The target was a putative Se/S carrier protein-like domain-containing protein from Romboutsia lituseburensis, possibly represented here by a single domain. The binder, a nanobody, addressed a site made up of a strand and its adjoining proline-containing loop, a glycine-containing loop, and several basic side chains.

Target sequence: MNEMYIVSFNSTHHAIRSDKLFGEKNITCTTLPTPREITASCGISVRFLEKDIEIVKEILSSNNIEYKGIYNIKKLADGKKEVSQIG

Starting nanobody: QVQLQESGGGLVQAGGSLRLSCAASGQTFSIVAFGWFRQAPGKEREFVALIYWEDGSAYYADSVQGRFTISRDNAETTVYLQMNSLKPEDTAVYYCAAVEEDEDTGFYEYKYWGQGTQVTVSS

Predicted complex (target, then binder):
């Protein structure tokens, strides 16, 4: 099963700040378009690894970063995707 | 199948400008977005800019915000990166990449990459 962890943003400013802050903490991350499962409109997201969930949450909270949500997206056995909000 | 070809790189003095182009060909119907990345010698590849193909919404890394502009030409399926106020730290190989849903994982991925074009900014 494949999984993806992302933080999604409505604000370019906060997405850019987050990418920089994650990089300063040596968090492996990638800026991507927000998956359609989360929003029908355009948006920006930062993908990170499962092991970094707690530090990502800490960085976002301690720096007052505004974001849409933190999500896990899982590809199920039948090929459909399941979205869970974890923050 | 999508092929990406960058052009427009070169040597330029600090404070100068360059415009990069990324021509996309092949089956581009499923492309969601295009991105520009760059890689300086000895450093990891970093995100520069992204543009949604559908509506032209653009996103930029902090290091280039206000200096670089990503844009598109729908008719030619071409993406541009206008680089103004260039600095020596912008020196890198610039890569164009296209986002598509990966057949195996089902997630958006930067699935197609160009070969890169060198940008060198001298002091």
């Amino acid at each position: 099963m494949n999984e993806m962890y992302i933080v999604s943003f409505n604000s370019t400013h906060h997405a850019i700040r987050s990418d920089k802050l994650f990089g300063e903490k040596n968090i492996t991350c990638t800026t991507l378009p927000t998956p359609r499962e989360i929003t029908a409109s355009c948006g920006i997201s930062v993908r990170f690894l499962e092991k970094d969930i707690e530090i990502v949450k800490e960085i976002l909270s301690s720096n007052n970063i505004e974001y849409k949500g933190i999500y896990n997206i899982k590809k199920l056995a039948d090929g459909k995707k399941e979205v869970s909000q974890i923050g | 199948q999508v092929q990406l070809q960058e052009s427009g790189g070169g040597l330029v003095q600090a404070g100068g400008s360059l415009r990069l182009s990324c021509a996309a060909s092949g089956q581009t119907f499923s492309i969601v977005a295009f991105g520009w990345f760059r890689q300086a010698p000895g450093k990891e590849r970093e995100f520069v800019a992204l543009i949604y193909w559908e509506d032209g919404s653009a996103y930029y890394a902090d290091s280039v915000q206000g200096r670089f502009t990503i844009s598109r030409d729908n008719a030619e399926t071409t993406v541009y990166l206008q680089m103004n106020s260039l600095k020596p730290e912008d020196t890198a190989v610039y890569y164009c990449a296209a986002v598509e849903e990966d057949e195996d994982t089902g997630f958006y991925e930067y699935k197609y990459w160009g070969q890169g074009t060198q940008v060198t900014v001298s002091s």

Every structure and binding outcome below was computed, and none was measured. Numbering runs sequentially along each chain rather than following an antibody scheme. All substitutions were in the nanobody, and each mutant was built on and compared with the baseline, the best design up to that point.

## Mutant 1

Y110H altered a CDR3 tyrosine that packed against target L32 and hydrogen-bonded to the T31 backbone. It was predicted to weaken binding. Histidine kept both contacts, but neighbouring E109 lost its salt bridge to target R47, suggesting an indirect cost.

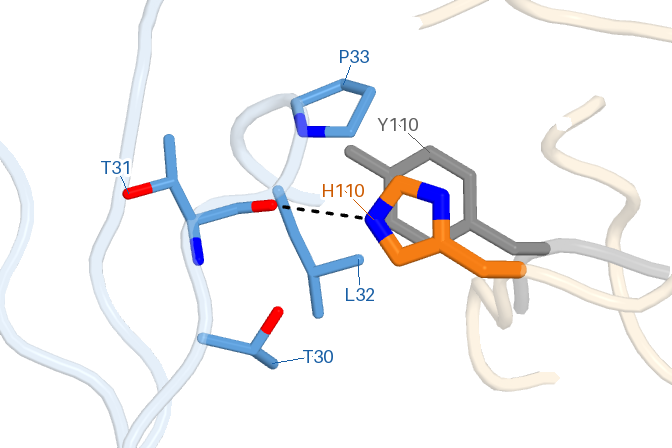
Y110H beside target T31 and L32, with the old side chain gray, the new one orange and target residues blue. Here and below, any dashes link polar atoms that lie close in one sampled model; the description keeps to bonds found in a majority of the models.

## Mutant 2

T105S+G106L+F107I+Y108D rewrote part of CDR3. T105 had grazed the target, the G106 backbone had bonded to target K81, and F107 and Y108 had covered target N2–M4, I73 and P33–P35. A weaker binder was expected. No reliable pose emerged, perhaps because two aromatic surfaces disappeared together.

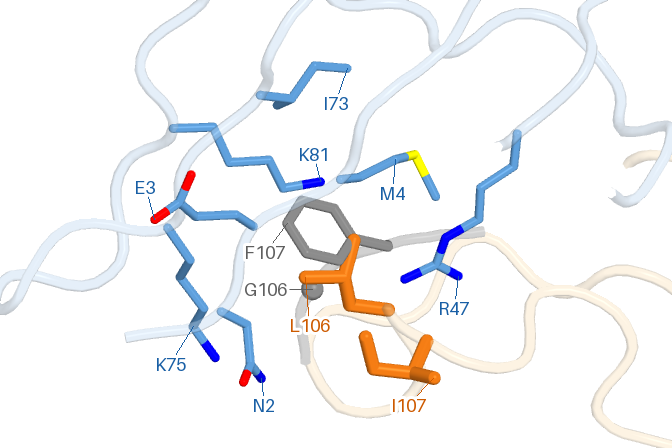
F107I and G106L, laid onto the baseline pose, near target N2–M4 and K81.

## Mutant 3

S57V+Y59L+E103Y+G106Q spanned CDR2 and CDR3. S57 had touched target C42, Y59 target T12, G43 and I44, and G106 target K81, while E103 skimmed target K75. The set was predicted to be damaging. Y103 gained a backbone bond to target K75, but L59 no longer reached T12, Q106 had no steady partner, and Y110 lost its bond to target T31. These losses probably outweighed the gain.

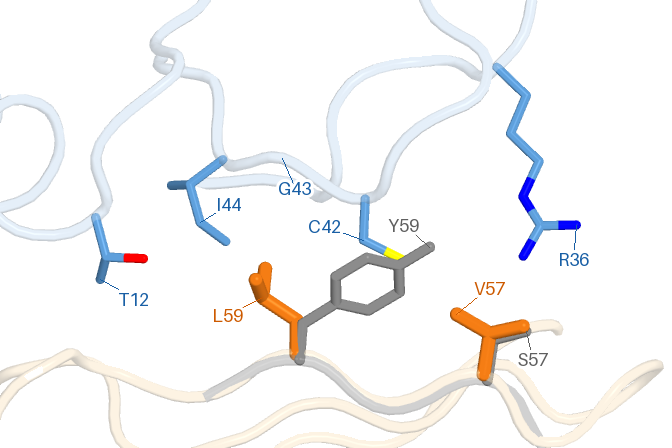
Y59L and S57V near target T12 and C42–I44, with the old binder laid onto the new pose.

## Mutant 4

S57M lengthened the CDR2 residue resting on target C42. It was predicted to be tolerated, with essentially no change, and was not retained. Methionine touched only the same cysteine, so its extra length apparently found nothing useful.

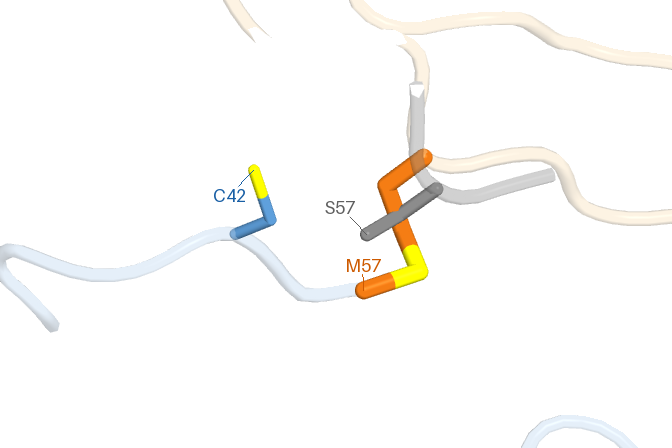
S57M beside target C42.

## Mutant 5

L50T+E54S+S57N+Y110I replaced residues contacting target P33, R36, C42 and T31/L32, respectively. The combination was predicted to weaken binding greatly. The complex could not be modelled with confidence, plausibly because hydrophobic packing and the salt bridge to target R36 were disturbed at once.

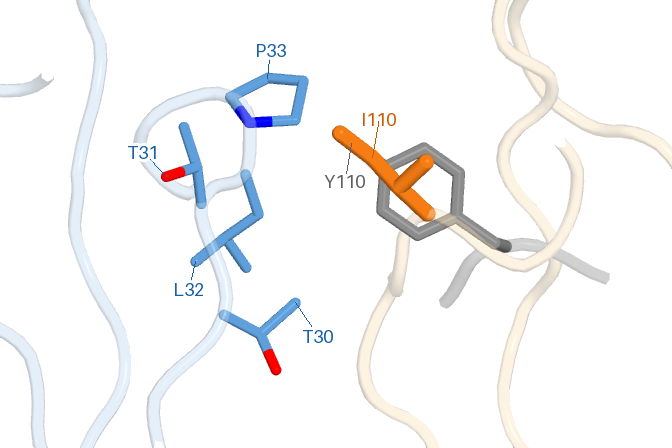
Y110I near target T30–P33.

## Mutant 6

V99W enlarged a CDR3 residue lying against target P33. It was predicted to strengthen binding and became the baseline. Tryptophan covered target T31–P33 and hydrogen-bonded to the T31 backbone, while nanobody A33 gained contact with the proline. Broader coverage of the strand probably compensated for losses that included the E54 salt bridge to target R36.

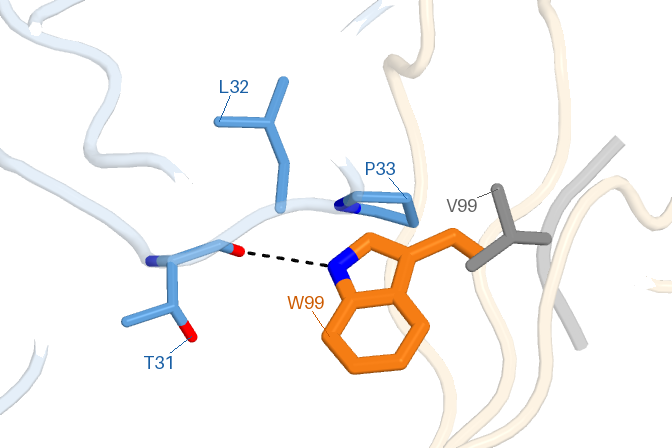
V99W against target T31, L32 and P33.

## Mutant 7

Y108S exchanged the CDR3 ring that now packed on target L32, P33 and P35. This mutant was expected to be a weaker binder. Serine only brushed L32 and P33, and nanobody K111 lost hydrogen bonds to target T30 and T31. The nonpolar patch seemed to need a larger side chain.

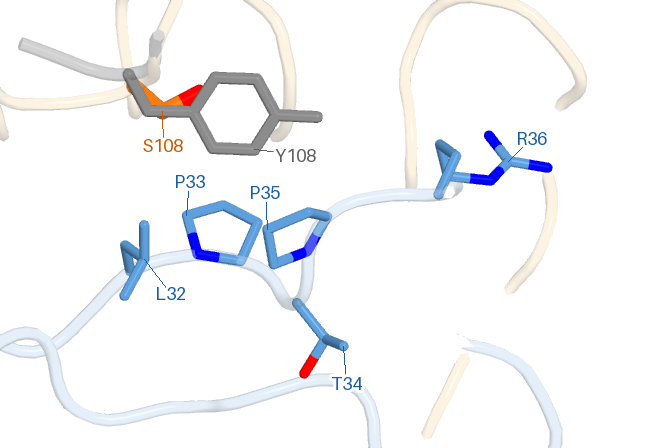
Y108S beside target L32–R36.

## Mutant 8

Y52D changed a CDR2 tyrosine that lay against target P33 and R36 and bonded to the T34 backbone. It was predicted to be severely damaging, and no dependable pose was found. Although its charge complemented target R36, aspartate was probably too short to preserve the packing and hydrogen bond.

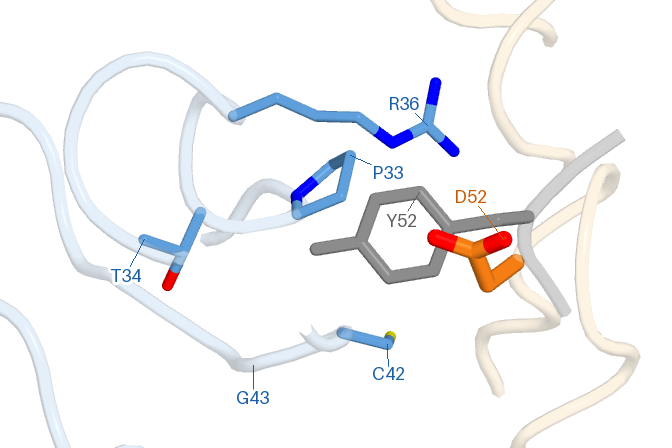
Y52D near target P33, T34 and R36.

## Mutant 9

Y52N+D55S+T105V+Y108W altered that same tyrosine, the D55 salt bridge to target R36, a marginal contact at T105, and the ring over target L32, P33 and P35. Binding was predicted to weaken sharply. Without a credible pose the cause remained uncertain, though shortening position 52 echoed mutant 8.

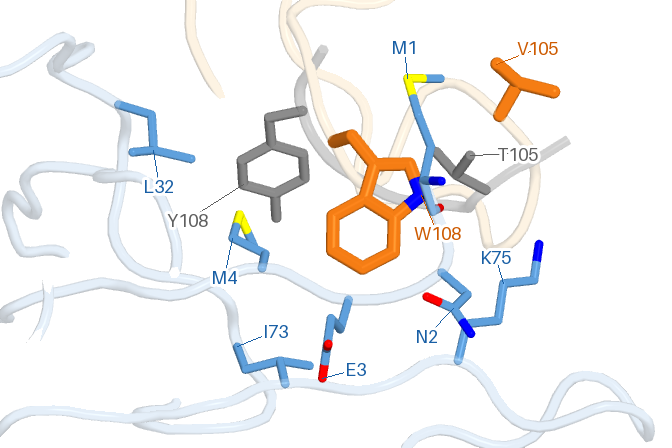
Y108W and T105V near target M1–M4, L32 and K75.

## Mutant 10

T105W placed a large ring at a CDR3 position that had only grazed target M1, K75 and K81. A much weaker binder was expected. No convincing pose resulted, and the sparse original contacts did not explain why.

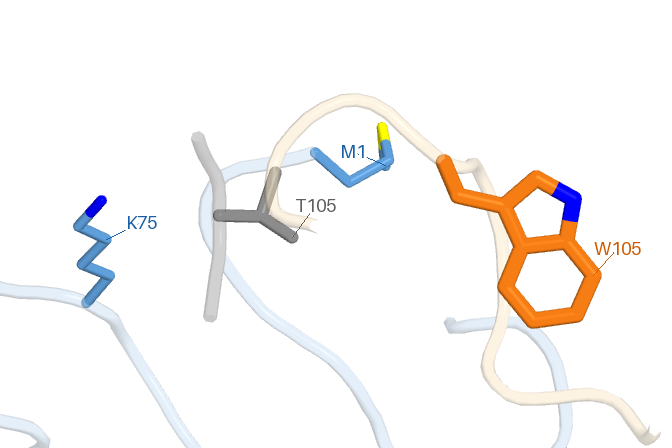
T105W, laid onto the baseline pose, near target M1 and K75.

## Mutant 11

Y52R+Y59W+W99V+Y108W restored the original valine and replaced three tyrosines. Y52 had engaged target P33, T34 and R36, Y59 target C42 and G43, W99 target T31–P33, and Y108 target L32, P33 and P35. The combination was predicted to be highly advantageous and became the baseline.

The pose shifted. R52 kept the tyrosine's contacts despite the like charge of target R36. W59 added target P33 and I44, W108 added target M4 and a backbone bond to R47, and V99 touched only target L32. Nanobody L50 also reached target L32 and I44, and framework D62 bonded to target H13. Wider hydrophobic packing was a likely cause, but no substitution could be credited alone.

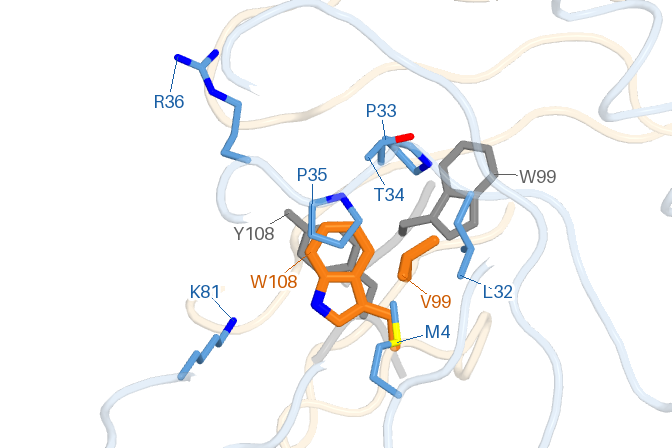
Y108W and W99V near target M4 and L32–P35.

## Mutant 12

R52K+D55L+S57T+F107N changed both partners of target R36, the slight S57 contact with target C42, and the ring on target N2, E3, R47 and L49. It was predicted to weaken binding substantially and gave no trustworthy pose. Removing an acid and an aromatic group may have undermined both loops.

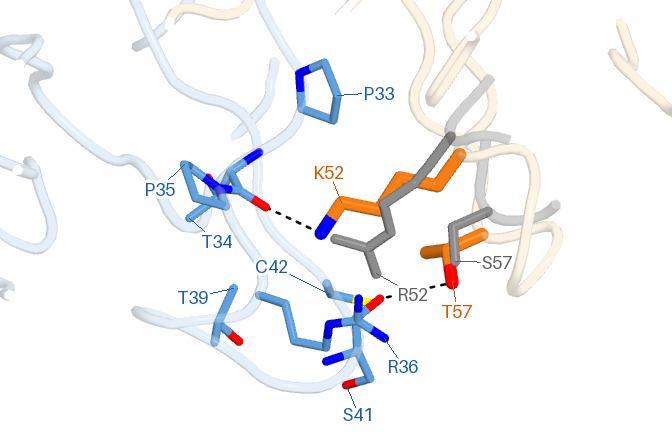
R52K and S57T near target P33–R36 and C42.

## Mutant 13

D55E added one methylene to the CDR2 acid paired with target R36. The predicted effect was severely damaging. Glutamate lay against target C42 instead, and R52 lost its bond to the target T34 backbone. The salt bridge therefore seemed to depend on reach as well as charge.

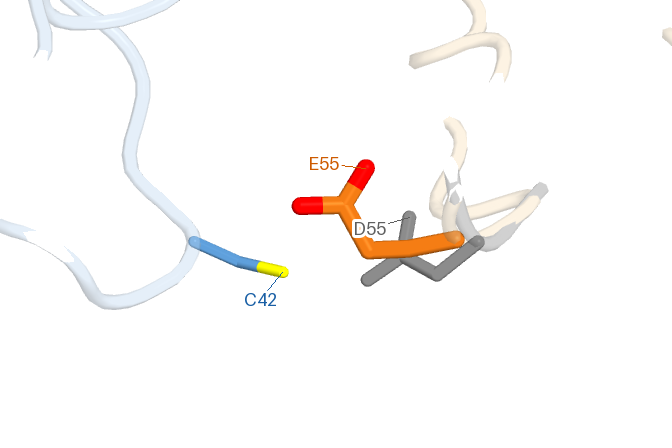
D55E beside target C42, with the old binder laid onto the new pose.

## Mutant 14

L50M+D55Q+W108Y+Y110Q altered the acid facing target R36 and three residues packed around target L32. This mutant was expected to bind far more weakly. Q55 had no stable partner, and M50, Y108 and Q110 all lost target L32, although Q110 still bonded to the T31 backbone. Uncovering the leucine and losing the salt bridge probably both contributed.

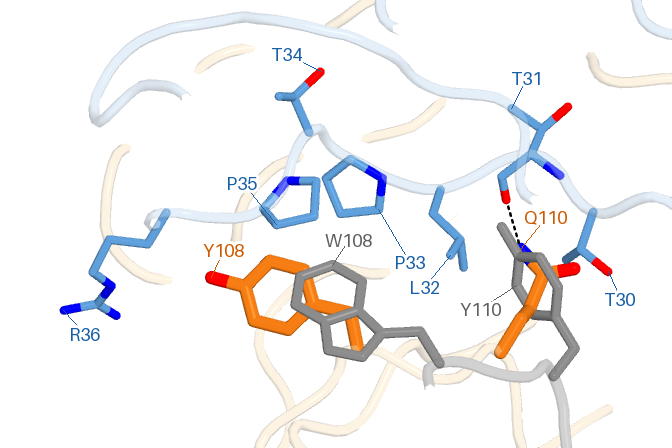
W108Y and Y110Q along target T30–R36.

## Mutant 15

D55S+S57G+E101L+Y110K replaced the acids paired with target R36 and K75/K81, the serine near target C42, and the tyrosine on target T30–L32. A large loss of binding was predicted, with no well-defined pose. Removing two acids and adding a lysine likely suited this basic site poorly.

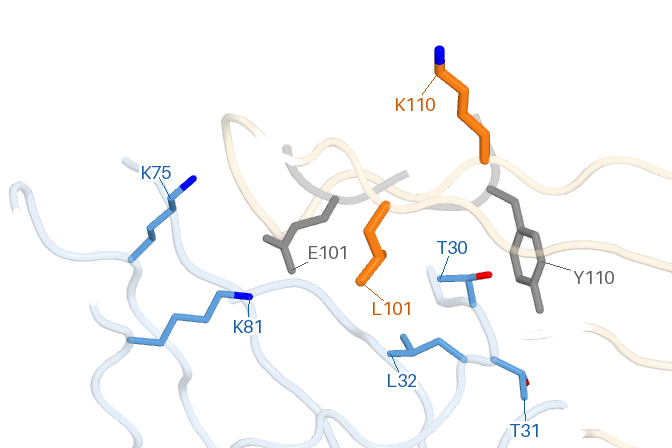
Y110K and E101L near target T30–L32, K75 and K81.

## Mutant 16

L50R+R52K+E54D+F107P involved L50 on target L32, P33 and I44, R52 on target P33, T34 and R36, the marginal E54, and F107 by the target's N-terminus. It was predicted to be strongly damaging. No pose was reliable, possibly because a charge entered a hydrophobic cluster while proline constrained CDR3.

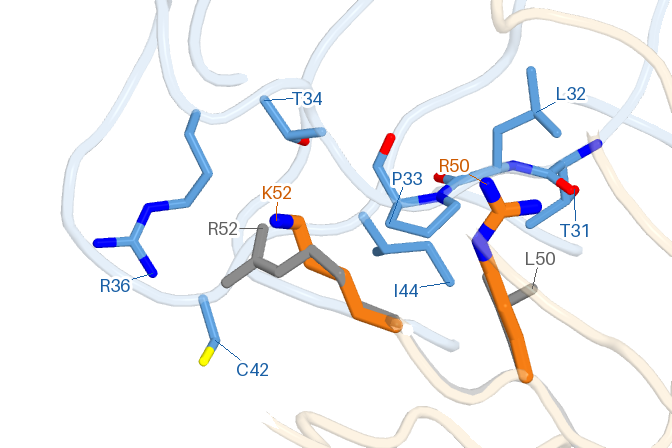
R52K and L50R, laid onto the baseline pose, near target L32, P33, R36 and I44.

## Mutant 17

E54I+D102N+T105F+F107L changed two acids that skimmed target R36 and K75, the threonine on target M1, and the ring on target N2, E3, R47 and L49. A far weaker binder was expected. F105 spread across target M1–M4, I73, K75 and K81, but L107 touched only M1, and E101 lost its salt bridge to target K81. The new packing apparently could not replace what was lost.

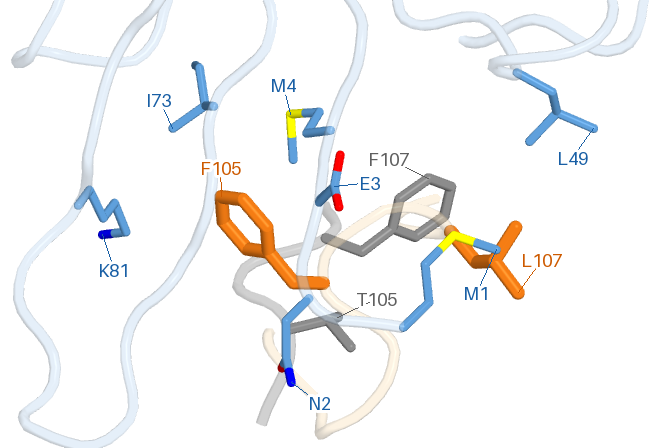
T105F and F107L near target M1–M4, L49 and K81.

## Final design and target preferences

Mutant 11 was the best design overall. It differed from the start by Y52R+Y59W+Y108W, had a confidently modelled interface, and was predicted to bind far more strongly.

Final nanobody: QVQLQESGGGLVQAGGSLRLSCAASGQTFSIVAFGWFRQAPGKEREFVALIRWEDGSAWYADSVQGRFTISRDNAETTVYLQMNSLKPEDTAVYYCAAVEEDEDTGFWEYKYWGQGTQVTVSS

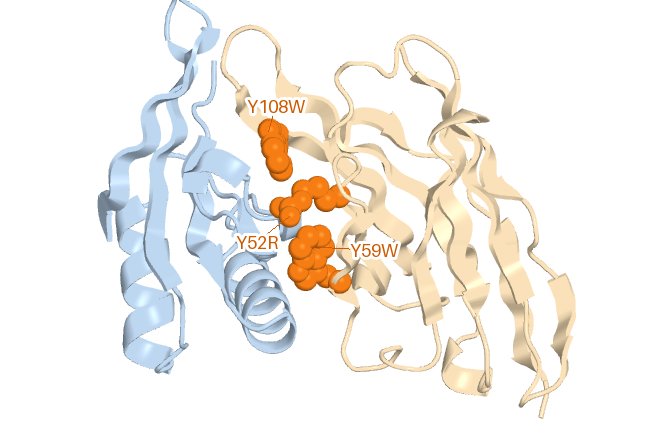
The final complex, with the target pale blue, the nanobody pale orange and side chains differing from the start as orange spheres.

The predictions favored broad hydrophobic coverage of target L32, P33, P35 and I44, supplied by nanobody L50, W59 and W108. Tryptophan at 99 helped in the starting pose, but valine sufficed in the final one. They also favored a long side chain at 52, tyrosine or arginine, bonded to the target T34 backbone, and Y110 bonded to the T31 backbone. F107 covered the target's N-terminal region, and acids complemented its basic residues: D55 for target R36, and E101 for target K75 and K81.

The single substitutions argued against aspartate at 52, serine at 108, histidine at 110, tryptophan at 105 and even glutamate at 55. Replacing L50, E101 or F107 was disfavored only in combinations, so the case for keeping each was less certain.